Substitutions in a minibinder against a Parcubacteria nucleotidyltransferase

The target was a nucleotidyltransferase from the Parcubacteria group.

Target sequence: MSELKNIRWKQRFENFKRAHMQLEIALKEDTEHNPLFRAALIQTFEFLFELSWKTMNDKLEYEGFALKNPRDVILQALQSEYISDGKAWIGALEMRNALSHMYDEQISIKAEKMIRVEYSPLFKNLYEYLENSI

Starting binder sequence: SVREKLEKYAKKVLEALSKKELDKVVKHFKRLGEIAIEAAKEGFPAQLLIHAGRAYLNKIKRANRKAYEEVKGDFEETVEILRRH

All structures and binding effects described here were predicted, and none was measured.

In trial 1, with E7K/A10V/L14Y, predicted affinity fell far below that of the starting design. These first-helix positions had touched target N34, L36 and P35, respectively. The variant could not be placed reliably, so crowding by the larger valine or tyrosine remained only a possibility.

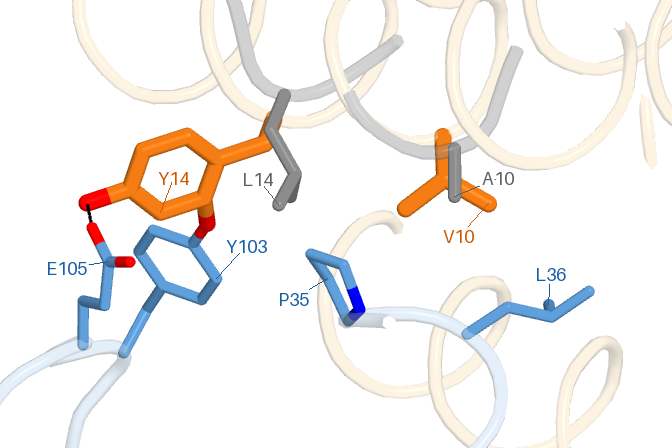
L14Y and A10V near target P35, L36, Y103 and E105, with old side chains gray, new ones orange and target residues blue. Only one of the repeated predictions is pictured each time, with dashes for its possible hydrogen bonds; a bond that most other predictions lack is treated as absent in the text.

In trial 2, the F44R/P45D/Q47R variant performed worse in the model than the current lead, still the starting design. The binder's new loop arginine, R44, kept contact with target F37 and formed a salt bridge with target E29, but binder R3 lost both of those partners. The new charge pair apparently just replaced an existing one.

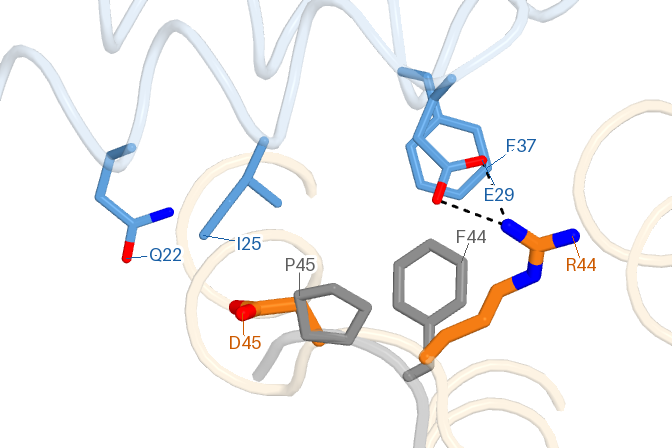
F44R and P45D near target Q22, I25, E29 and F37.

In trial 3, A10M/Q47L was predicted to be highly unfavorable for binding. Binder A10 had rested against target L36, and Q47, in the binder's third helix, against target Q22. Methionine may have needed more room than alanine, but no dependable complex emerged to show it.

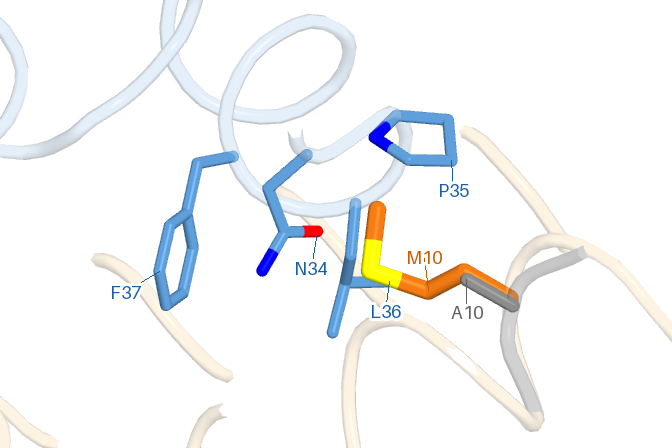
A10M, overlaid on the earlier design's pose, near target N34, P35, L36 and F37.

In trial 4, A10I/Q47N yielded a binder predicted to grip far less firmly than the current lead. Isoleucine still touched target L36, and asparagine gained a hydrogen bond to target Q22. However, binder R3, L6 and E7 lost interactions with target E29, F37 and N34, respectively, suggesting that the branched side chain disturbed the first helix.

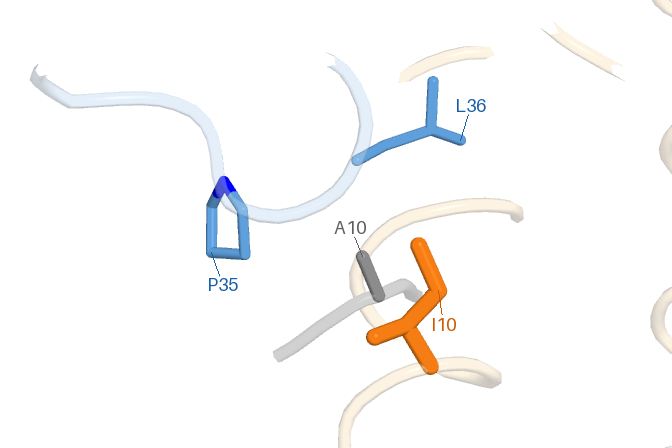
A10I near target P35 and L36.

In trial 5, F44M/K59L was expected to leave binding about as it was, and it was not kept. Methionine retained target F37 while letting go of E29, and leucine lay against target Y103 as lysine had. Other nonpolar chains seemed able to supply this packing.

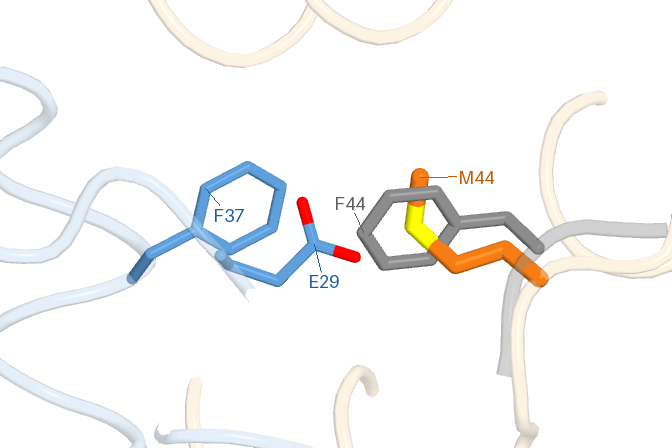
F44M near target E29 and F37.

In trial 6, L14Q/A52V/K59T made predicted binding much weaker. Binder L14 had touched target P35, binder K59 had touched target Y103, and binder A52 had sat against target L36 and A40. Valine's two extra methyl groups may have crowded that close approach, although the variant's placement was uncertain.

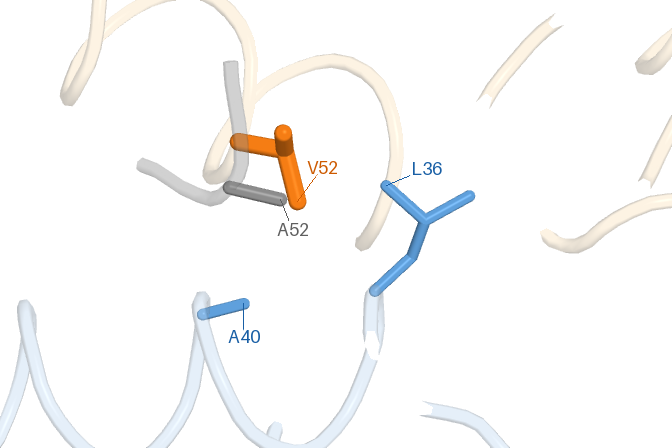
A52V near target L36 and A40.

In trial 7, with K11W/Y56I, computed affinity dropped sharply. Tryptophan preserved the contact with target P35, but isoleucine only grazed target L36 and A39, where tyrosine had packed. The shorter side chain probably could not cover this nonpolar patch as the ring had.

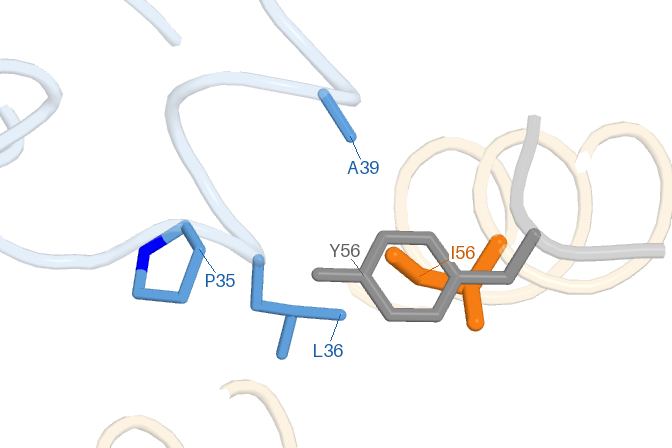
Y56I near target P35, L36 and A39.

In trial 8, the Q47M/H51Q/A52L variant performed far worse in prediction than the current lead. Binder Q47 and H51 had both met target Q22, the histidine through a hydrogen bond. Leucine at binder position 52 added bulk facing target L36 and A40, but without a trustworthy complex the cause stayed open.

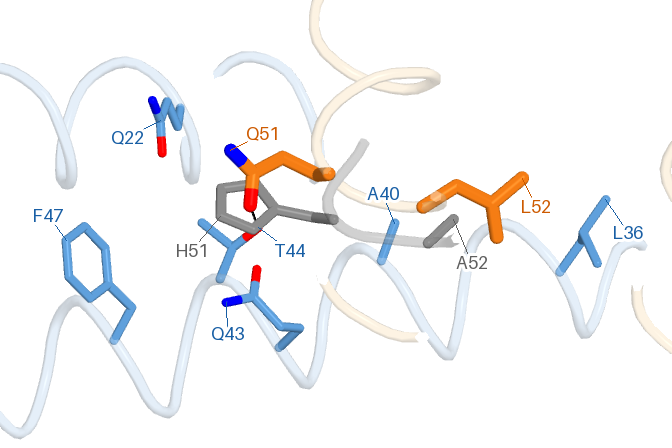
H51Q and A52L near target Q22, L36, A40, Q43, T44 and F47.

In trial 9, P45N/A52V was strongly unfavorable for modelled binding, and no convincing bound arrangement was found. Besides enlarging position 52 again, it removed a loop proline that had touched target I25. Proline restricts the backbone, so a looser loop could also have contributed.

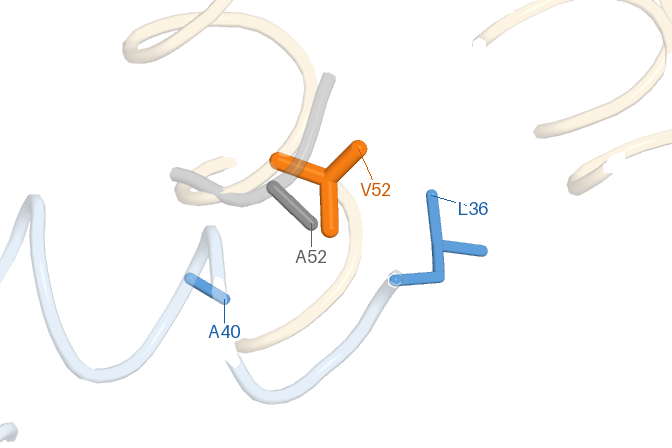
A52V beside target L36 and A40.

In trial 10, L48W/R54S/A55S yielded a binder with a much weaker predicted grip. Tryptophan spread across target A26, E29, F37 and A40, but binder Q47 and H51 lost their interactions with target Q22. Binder S55 scarcely reached target A39 and Q43, where alanine had packed. The large ring may have gained its contacts at its neighbors' expense.

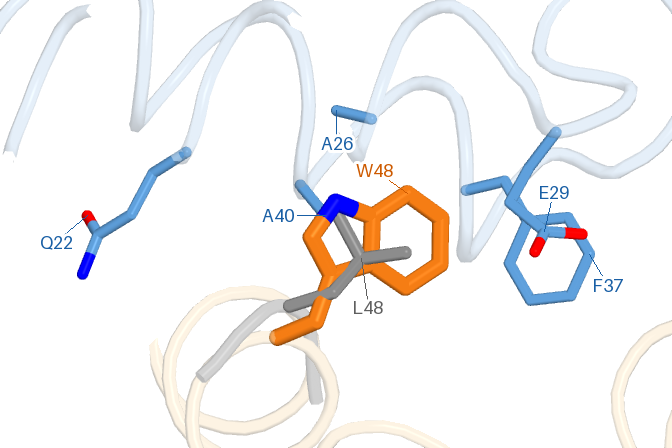
L48W near target Q22, A26, E29, F37 and A40.

In trial 11, A10S/A52V was expected to weaken binding greatly. Both alanines had touched target L36, and the variant had no reliable placement. A polar hydroxyl on one side of that leucine and extra bulk on the other were both plausible liabilities.

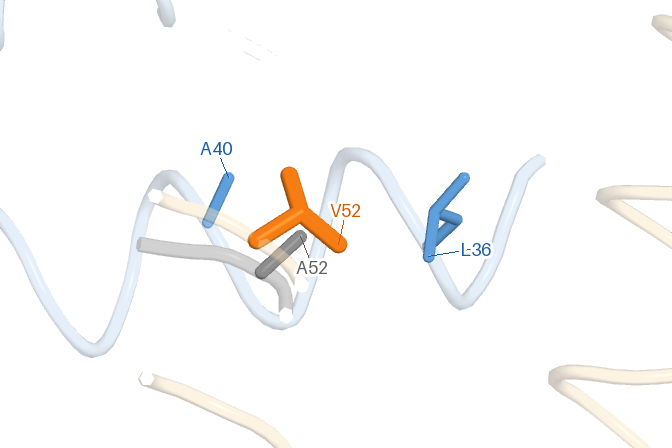
A52V with target L36 and A40.

In trial 12, E7T/L14M/K59R made computed binding weaker. Threonine added a hydrogen bond to target N34, and arginine stayed against target Y103, but methionine lost the contact with target P35. Binder L6 and L32 also parted from target F37 and L36, respectively. The lost nonpolar packing seemingly outweighed the new bond.

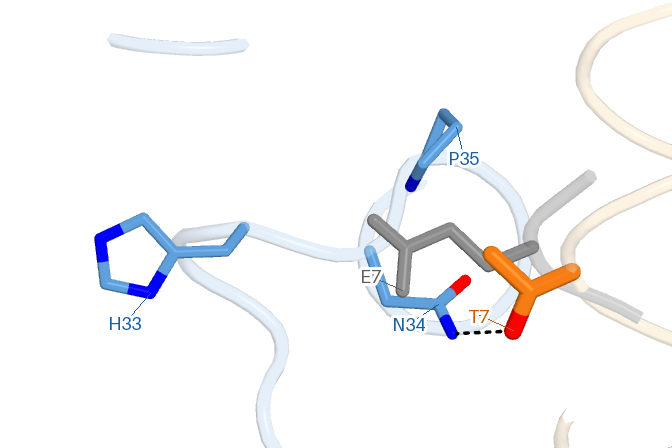
E7T near target H33, N34 and P35.

In trial 13, with F44L/H51S/R54S, predicted affinity increased, and this variant became the current lead. Leucine kept the loop against target F37. Binder S51 still touched target A40 but lacked histidine's hydrogen bond to target Q22, while position 54 only brushed target Q43 before and after. The contacts did not explain the gain, though smaller side chains may have eased the fit.

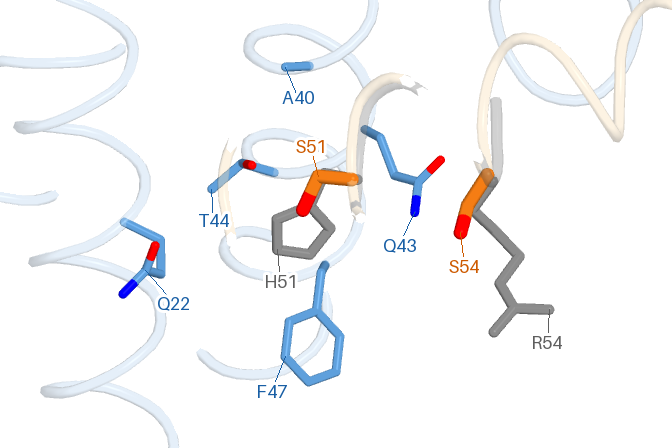
H51S and R54S near target Q22, A40, Q43, T44 and F47.

In trial 14, the Q47E/L48V/Y56Q variant performed far worse in the model than the new lead. Glutamate stayed against target Q22, while valine traded target A26 and E29 for I25. Glutamine lost tyrosine's hydrogen bond to the backbone of target P35 and nearly all its packing on target P35, L36 and A39. Reduced nonpolar coverage was a likely cause.

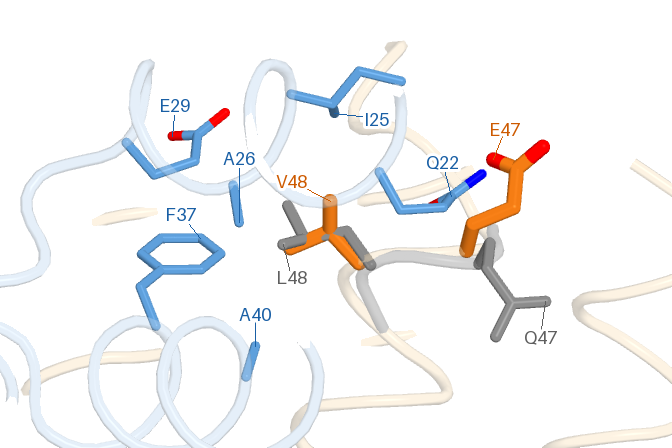
L48V and Q47E near target Q22, I25, A26, E29, F37 and A40.

In trial 15, L32E/A55F was predicted to be favorable for binding, and both substitutions joined the current lead. Binder A55 had contacted target A39 and Q43, whereas phenylalanine kept A39 and reached target I42 and Y103. Glutamate, in the second helix, touched target L36 as leucine had. The ring's reach into a nonpolar, aromatic patch was the likelier explanation, although neither substitution was tested alone.

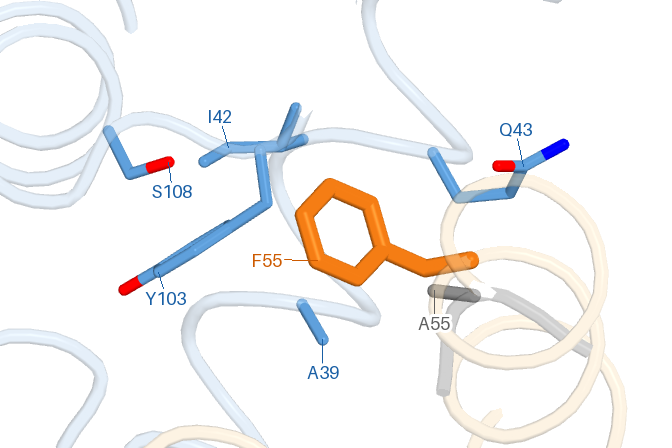
A55F near target A39, I42, Q43, Y103 and S108.

In trial 16, P45W/A52V yielded a binder expected to hold far less firmly than the current lead. Tryptophan still met target I25, and valine still met target L36 and A40. Yet binder R3 lost its salt bridge to target E29 and its backbone hydrogen bond to target N34, and binder E32 left target L36. Added bulk may have wedged the surfaces apart.

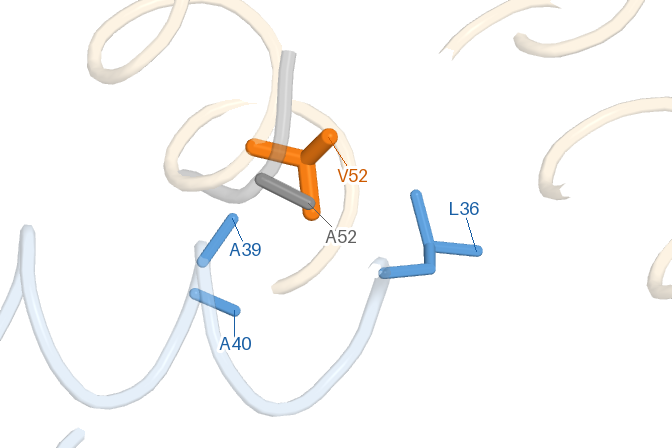
A52V near target L36, A39 and A40.

In trial 17, E7Q/A10L/K59E was expected to weaken binding severely. Glutamine gained a hydrogen bond to target N34, while leucine kept target L36 but lost P35. Binder K59 had hydrogen-bonded to the backbone of target L99 and H101, and glutamate retained only the packing against target Y103. A carboxylate cannot donate hydrogen bonds to backbone carbonyls, which probably contributed to the decline.

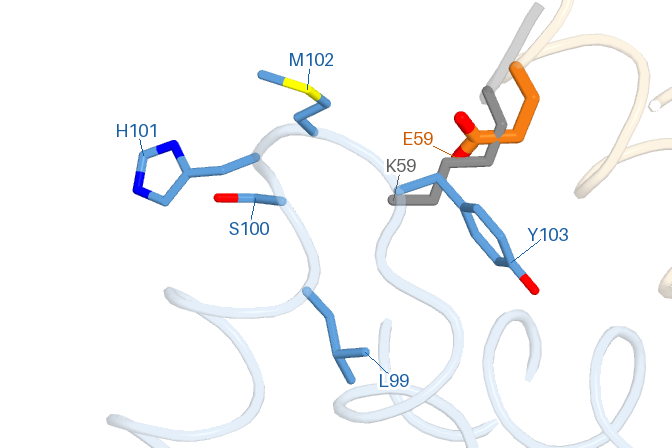
K59E near target L99, S100, H101, M102 and Y103.

In trial 18, L14Y/F55S made modelled binding much weaker. Serine kept target A39 but lost I42 and Y103, and binder position 14 shifted from target Y103 to P35. Binder Y56 and K59 also lost hydrogen bonds to the backbone of target P35 and L99, respectively. This supported a role for the ring at position 55 without isolating it.

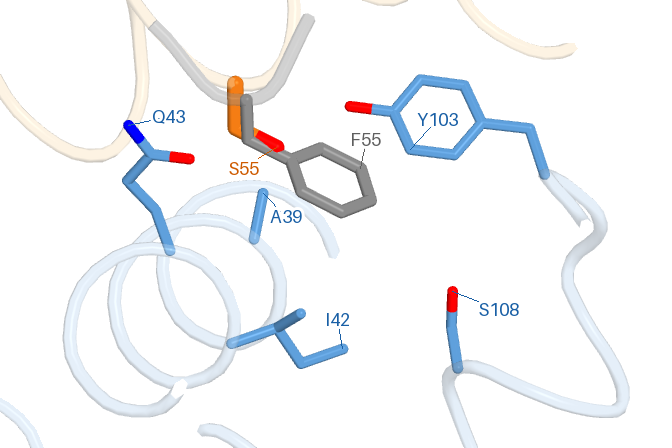
F55S near target A39, I42, Q43, Y103 and S108.

The best design overall came from trial 15 and carried L32E/F44L/H51S/R54S/A55F. It was predicted to bind far better than the start, with a confidently modelled interface.

Final binder sequence: SVREKLEKYAKKVLEALSKKELDKVVKHFKREGEIAIEAAKEGLPAQLLISAGSFYLNKIKRANRKAYEEVKGDFEETVEILRRH

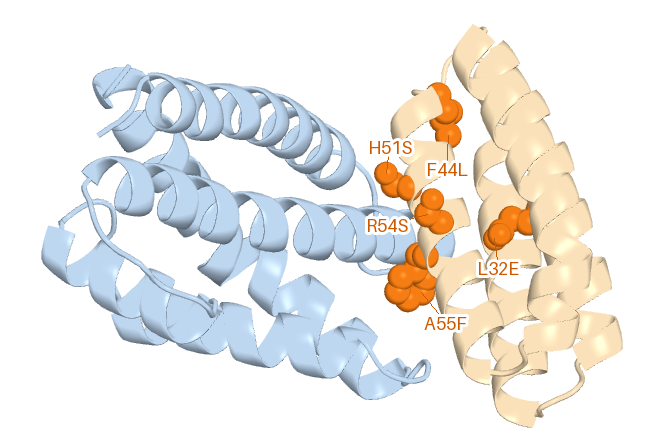
The whole final complex, with the target pale blue, the binder pale orange and side chains that differ from the start as orange spheres.

The predictions favored a binder that fitted closely around target L36, F37, A39 and A40. That meant alanines at binder positions 10 and 52, leucine at 48, a nonpolar side chain at 44, and aromatic rings at 55 and 56, with F55 reaching target I42 and Y103. Serines at binder positions 51 and 54 were favored in combination with L44. At the edges, binder R3 paired with target E29, and binder K59 bonded to the target backbone, although leucine had been tolerated there earlier.

The predictions disfavored every variant that replaced binder A10, A52, P45, L48 or Y56, or put serine at 55, though these substitutions always came with others. They also argued against accepting a new hydrogen bond or salt bridge at the cost of existing packing.